Stepwise changes to a nanobody against antibiotic biosynthesis monooxygenase

Target, antibiotic biosynthesis monooxygenase: MIARVWRGWTEPADADEYEAFVTETVFPDAKHEIADLESFEVLRRDAGGEVEFVTIARFASWDGVEAFAGEDHETAHVPDRAEELLARYEETVAHYEVRS

Starting nanobody, numbered sequentially rather than by an antibody scheme: QVQLQESGGGLVQPGGSLRLSCAASGFLFSQPSMYWVRQAPEKGLEWVSTIRFPDGDKYYKDSVKGRFTVSRDNAKNTLYLQMNSLKPEDAAQYYCAKATHFSLFNPEDISGLAYRGQGTQVTVSS

Structure prediction before any mutation:
């Protein structure tokens, strides 16, 4: 089990639309199309002038990670709509082996 | 490494038929959506057809709908395009393609299709 963890930040005014886009469109579409995507979580924290989001996608295999992220899986590929809503985001992505 | 190799092109008369093949390796072929695109002289790259994973839903450019059929054989890692009732405007270099990464599904969006083979030439002459 591999966890792919990524962070992005929105202005407060854009946070609800970004959250809805990611939770209702992006990850359901990815889960439909990528058999090895087992689960995903979207975490949200209000931090005054920005809203922080953490996404955690869990894959059964590196084949699933590569299907989602490509061969260069440490590069973040941000959908155009998400890029319009995000104020800033991590351009690279960390991967973790799940131990529990 | 992703590799795609098209074959089956040739010279046909209007109304003729061809079947294109795309041999794939270097990725789990059964999982991505796969695309056919084409390029005629003096024109940009044009979307032709998509077969979507996992449903197998098929999408076609309006001008080829009813004449072309896309299919995939996951056991052979091969994508096909059956082209019937060929017209002079179908003459082009044909490519199979896949995206480098997941994106929201839009069957006609070819902007992210960086993986393509060398192509196979289809010529239709009257």
């Amino acid at each position: 089990m591999i966890a792919r963890v990524w962070r992005g930040w929105t202005e407060p005014a854009d946070a609800d639309e970004y959250e809805a886009f990611v939770t209702e469109t992006v990850f359901p579409d990815a889960k439909h199309e990528i058999a090895d995507l087992e689960s995903f979580e979207v975490l949200r924290r209000d931090a005054g002038g920005e809203v922080e989001f953490v996404t955690i996608a869990r894959f059964a295999s590196w084949d699933g990670v590569e299907a989602f992220a490509g061969e260069d899986h440490e590069t973040a590929h941000v959908p155009d709509r998400a890029e319009e809503l995000l104020a800033r985001y991590e351009e690279t992505v960390a991967h973790y082996e799940v131990r529990s | 490494q992703v590799q795609l190799q098209e074959s089956g092109g040739g010279l046909v008369q209007p109304g003729g038929s061809l079947r294109l093949s795309c041999a794939a390796s270097g990725f789990l072929f059964s999982q991505p959506s796969m695309y056919w695109v084409r390029q005629a002289p003096e024109k940009g790259l044009e979307w032709v057809s998509t077969i979507r994973f996992p449903d197998g839903d098929k999408y076609y450019k309006d001008s080829v709908k009813g004449r072309f059929t896309v299919s995939r054989d996951n056991a052979k890692n091969t994508l096909y395009l059956q082209m019937n009732s060929l017209k002079p405007e179908d003459a082009a270099q044909y490519y199979c393609a896949k995206a480098t990464h997941f994106s929201l599904f839009n069957p006609e969006d070819i902007s992210g299709l960086a993986y393509r083979g060398q192509g196979t030439q289809v010529t239709v002459s009257s």

All structures and outcomes below were computed predictions, and none was measured in a laboratory.

The first mutant was F53Y/P54L/T100R/L104G. Binder F53 had rested on target E33, P54 on target H32, and L104 on target F21, T25, V26 and D29, while T100 only grazed the surface. The mutant ranked worse than the starting design, which remained the running best. It could not be placed reliably. Losing the leucine's nonpolar contact was a plausible cause, although no change was isolated.

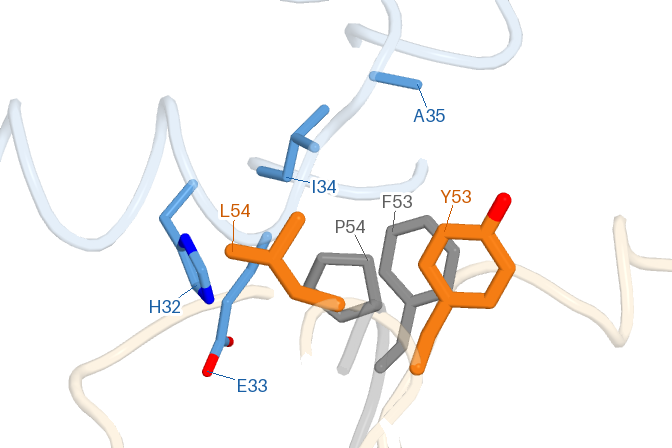
F53Y and P54L overlaid on the earlier pose near target H32, E33, I34 and A35, with old side chains gray, new ones orange and target residues blue. These views use one predicted model apiece and draw its polar contacts as dashes; the text follows the consensus of the predictions, so the two can differ.

In F53D/S103R, the replaced phenylalanine had lain against target E33 and the serine had brushed target D29. Predicted affinity was higher, and this became the running best. Neither new side chain made much contact, but binder L28 now reached target D63, and Q31 reached target I34 and A35. The benefit may have been indirect, through a better seating of CDR1.

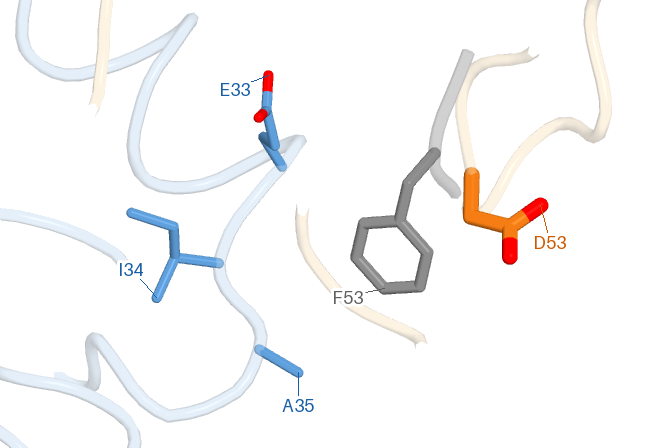
F53D beside target E33, I34 and A35.

P32L/P54F/T100P/F102W altered the lightly engaged binder P32 and T100, along with P54, on target H32, and F102, which lay among target D29, A30, I34 and F68 and bonded backbone to backbone with F68. It was predicted to destabilize the complex. No dependable pose emerged to show whether added bulk or a stiffer CDR3 was responsible.

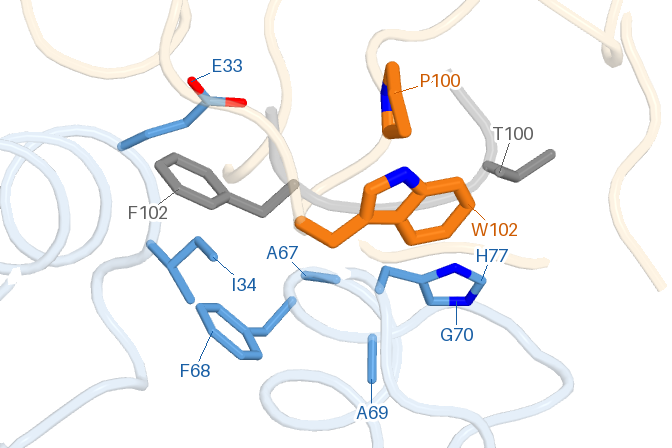
F102W and T100P overlaid on the earlier pose near target I34, A67, F68 and A69.

L28T/Q31S/P54V/H101R replaced residues that had touched, respectively, target D63, I34 and A35, H32, and A69 and H77. Its rank was essentially unchanged, and it was not kept. Binder T28 and S31 both met target A35, R101 retained the histidine's partners, and V54 had no lasting contact. A new hydrogen bond from binder D53 to target H32 may have offset losses such as that from binder Y115 to target E71.

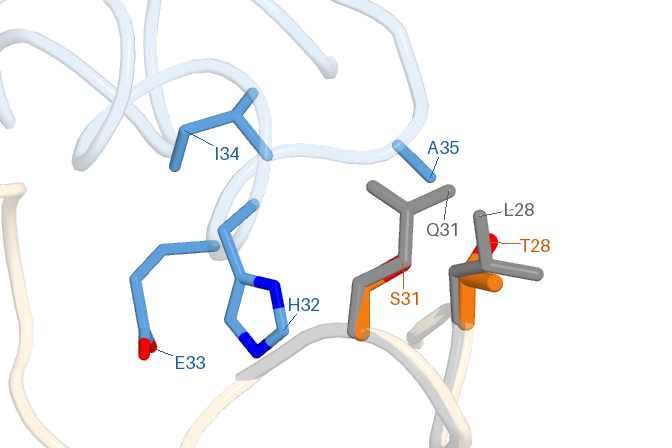
Q31S and L28T near target H32, E33, I34 and A35, with the old binder overlaid on the new pose.

Before S33A/F102Y, binder S33 had bonded through its backbone to target E33, and F102 had sat among target D29, A30, I34 and F68. The pair was predicted to boost binding and was carried forward. Binder A33 kept the backbone bond. Y102 preserved the ring's contacts and added hydrogen bonds to target D29 and the backbone of V26 and A30, while binder Q31 gained one to the target D36 backbone. The hydroxyl probably helped by satisfying polar groups around the ring.

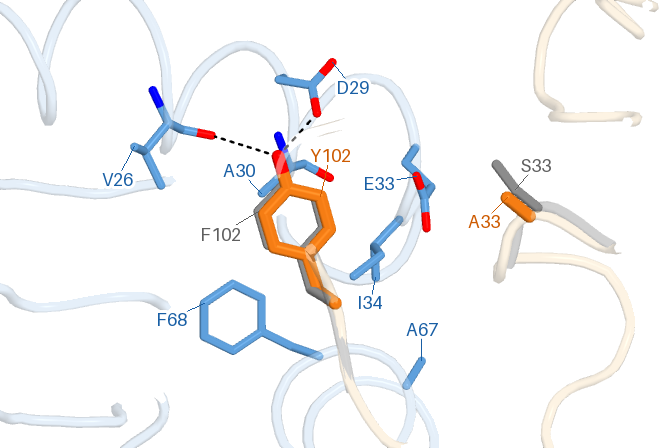
F102Y and S33A with target V26, D29, A30, E33 and F68.

Q31N/A33S/D53G/Y102F reversed both of those changes, removed the marginal D53 side chain and shortened Q31, which had hydrogen-bonded to target A35 and D36. This mutant was predicted to bind more weakly. Binder N31 scarcely reached that loop and F102 lacked the hydroxyl's bonds, so either loss could have contributed.

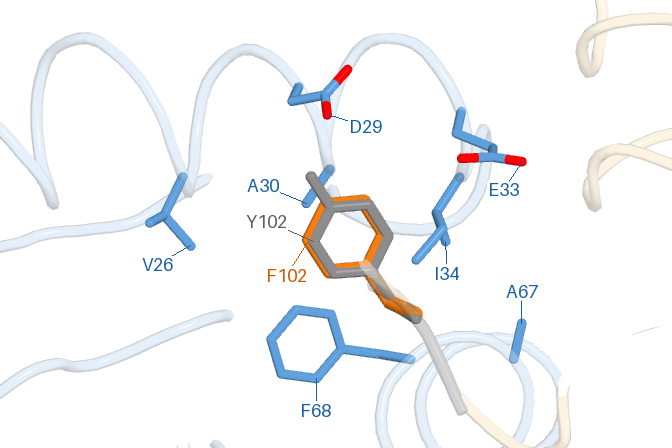
Y102F among target V26, D29, A30, I34 and F68.

P54N/H101R exchanged the proline on target H32 and the histidine on target A69 and H77. It ranked far worse. The binder had no trustworthy placement, leaving the drop unexplained, particularly as H101R had earlier been tolerated alongside other changes.

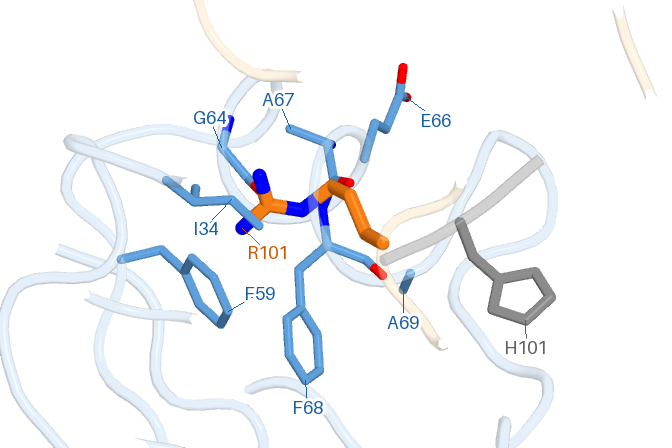
H101R overlaid on the earlier pose near target E66, A67, F68 and A69.

In L28T/D55S/T100D/F105G, binder L28 had touched target D63 and the F105 backbone had bonded to target D29, whereas D55 and T100 were peripheral. Predicted affinity was much lower. Although T28 hydrogen-bonded to target D63, G105 disengaged and binder Q31 lost target I34 and A35. Glycine may have loosened CDR3, and D100 may have been repelled by target E66.

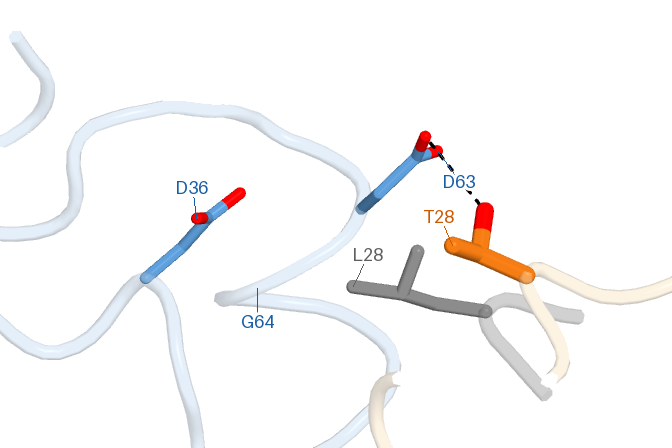
L28T near target D36, D63 and G64.

Q31Y/D53E replaced the glutamine bonded to target A35 and D36 and an aspartate that skimmed target H32 and E33. The changes were predicted to diminish binding. Binder Y31 leaned on target I34 and A67 without the amide's hydrogen bonds, a likely cost. E53 stayed marginal, and binder F105 lost its bond to target D29.

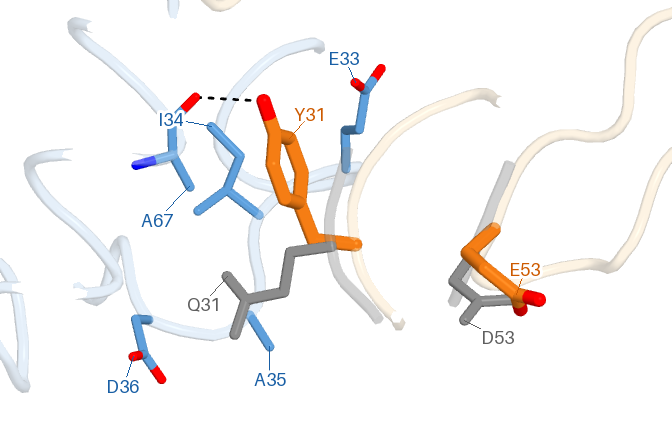
Q31Y and D53E with target E33, I34, A35, D36 and A67.

P32L/R52K changed a proline that grazed target E33 and an arginine salt-bridged to target D29 and E33. It was predicted to destabilize the complex greatly. Binder L32 reached target A67, but K52 bridged only to target D29, with which binder L104 lost contact. Lysine presumably could not span both carboxylates as the broad guanidinium group had.

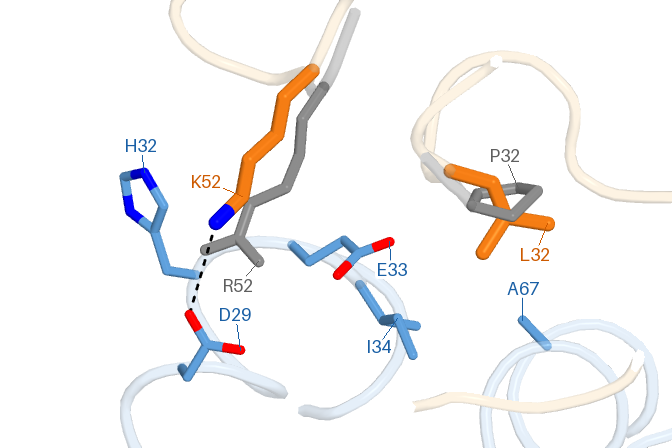
R52K and P32L with target D29, E33 and A67.

Before A33V/P54Y/L104K/Y115F, binder A33 and Y115 had bonded to target E33 and E71, respectively, P54 had met target H32, and L104 had covered target F21, T25 and D29. The mutant ranked far worse and yielded no reliable pose. Placing a charge against target F21 was one possible cause.

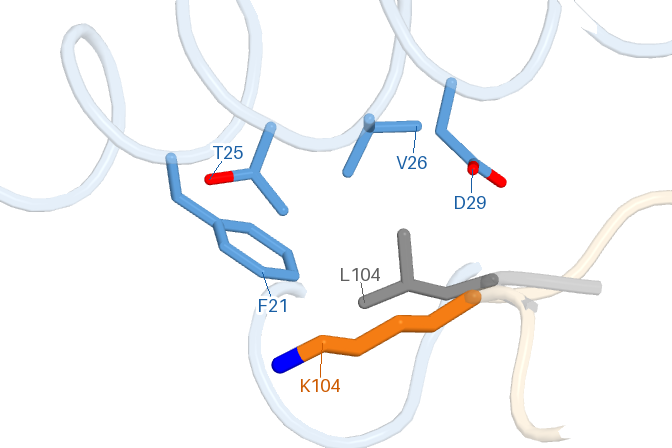
L104K overlaid on the earlier pose near target F21, T25, V26 and D29.

D53N/H101N put asparagine in place of a weakly engaged aspartate and of the histidine lying on target A69 and H77. Much weaker binding was predicted. With the placement uncertain, contacts offered no explanation, though asparagine may have been too small to stand in for the ring.

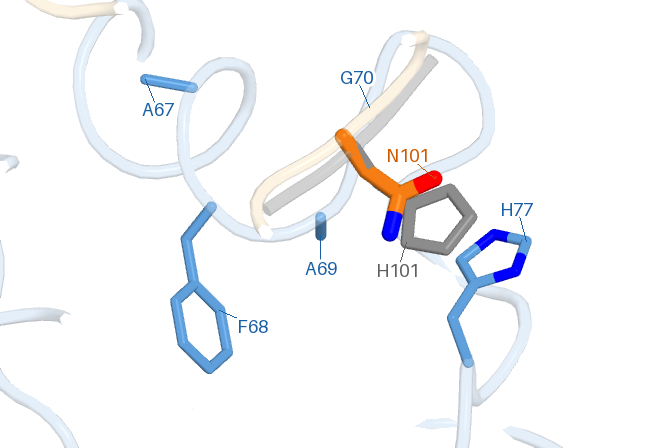
H101N near target A67, F68, A69, G70 and H77.

H101Y/Y102W enlarged both the ring on target A69 and H77 and the ring whose hydroxyl bonded to target V26, D29 and A30. Predicted affinity was lower. Binder Y101 kept the same partners, and W102 made broad contact and still bonded to target D29. The bonds to the target V26 and A30 backbone were gone, however, suggesting that extra surface did not replace them.

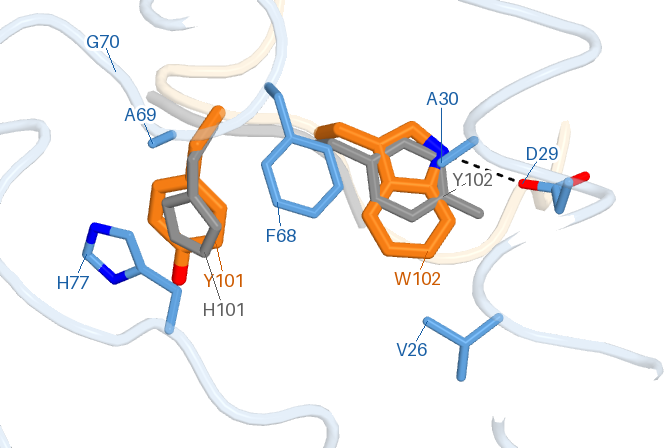
Y102W and H101Y with target V26, D29, A30, A69 and H77.

In P32Y/D53G/P54N/T100K, only binder P54, on target H32, had previously made appreciable contact. The mutant was predicted to bind more tightly and became the running best. Binder Y32 hydrogen-bonded to the backbone of target E66 and A67, N54 to that of target H32, and D55 also bonded to H32, although binder Y115 lost its bond to target E71. The new bonds probably outweighed that loss. D53G and P54N had each appeared in poorer mutants, so neither guaranteed a gain.

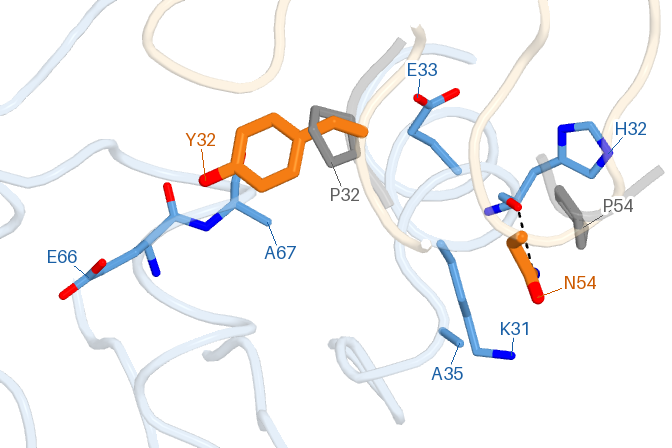
P54N and P32Y with target H32, E33, A35, E66 and A67.

Q31V/R52S/N54D/Y102T replaced side chains bonded, respectively, to target A35 and D36, D29 and E33, H32, and D29 and A30. It was predicted to diminish binding sharply. No credible pose was found, perhaps because so many polar anchors were removed together with the aromatic ring.

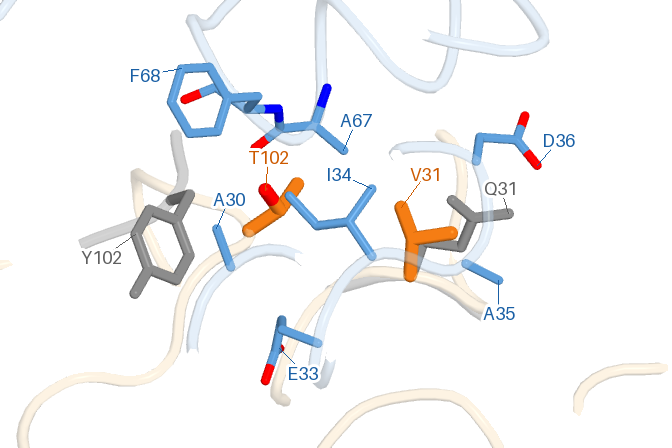
Y102T and Q31V overlaid on the earlier pose near target A30, I34, A35, D36 and F68.

Before N54G/K100R/H101G/Y102F, binder N54 had bonded to target H32, K100 had brushed target E66 and G70, H101 had rested on target A69 and H77, and Y102 had bonded to target D29 and A30. The mutant ranked far worse. G54 formed a backbone bond with target E33 and R100 stayed peripheral. G101 lost the histidine's packing and F102 the hydroxyl's bonds, both likely contributors.

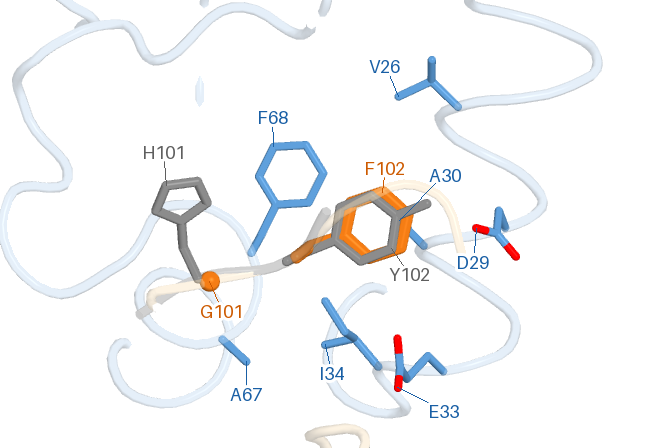
Y102F and H101G with target D29, A30, I34, A67 and F68.

D55E/H101R lengthened the aspartate bonded to target H32 and replaced the histidine on target A69 and H77. Weaker binding was predicted. Binder R101 kept those partners and added a hydrogen bond to target H77, but E55 made no stable contact and binder Y32 lost its bond to target E66. These losses may have exceeded the gain.

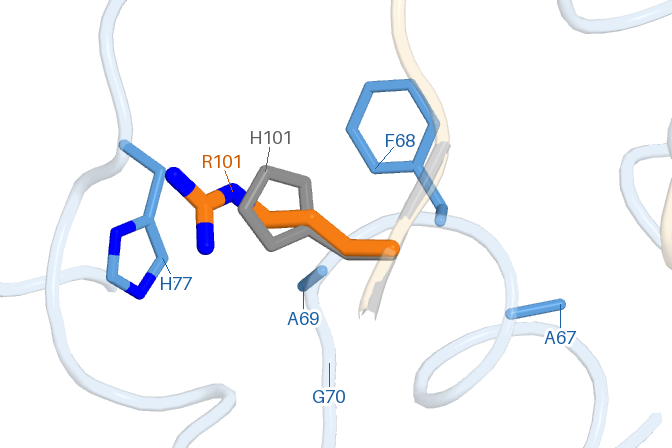
H101R near target A67, F68, A69, G70 and H77.

The overall best design carried P32Y/S33A/F53G/P54N/T100K/F102Y/S103R. It ranked far better than the start, and its interface was predicted with confidence.

Final nanobody: QVQLQESGGGLVQPGGSLRLSCAASGFLFSQYAMYWVRQAPEKGLEWVSTIRGNDGDKYYKDSVKGRFTVSRDNAKNTLYLQMNSLKPEDAAQYYCAKAKHYRLFNPEDISGLAYRGQGTQVTVSS

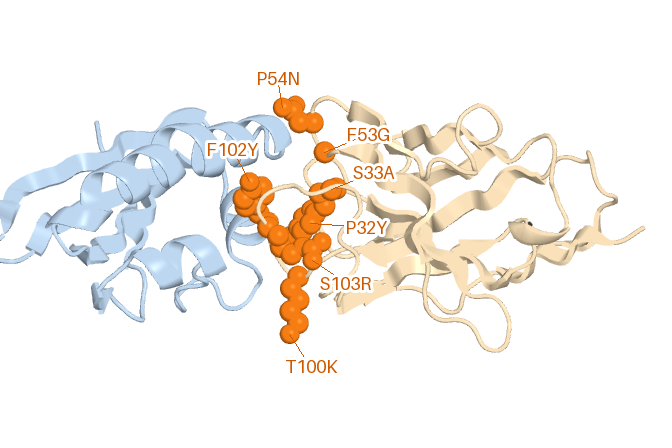
The whole final complex, with the target pale blue, the binder pale orange and side chains that differ from the start as orange spheres.

Overall, the predictions favored a binder that combined close packing with hydrogen bonds to the target's backbone, although no change was tested alone. In CDR3 they favored tyrosine at 102, between target D29, A30, I34 and F68, over phenylalanine, tryptophan or threonine. It was supported by histidine at 101 on target A69 and H77, a nonpolar leucine at 104 on target F21 and T25, and F105 with its backbone bonded to target D29. In CDR2 they favored arginine at 52 across target D29 and E33, with the short polar N54 and D55 at target H32. In CDR1 they favored glutamine at 31 for target A35 and D36, tyrosine at 32 for the backbone of target E66 and A67, and a small residue at 33. Binder positions 53, 100 and 103 made little direct contact in the best design. The predictions argued against designs that shrank 101, put glycine at 104 or 105, placed a charge at 104, or gave up the arginine at 52.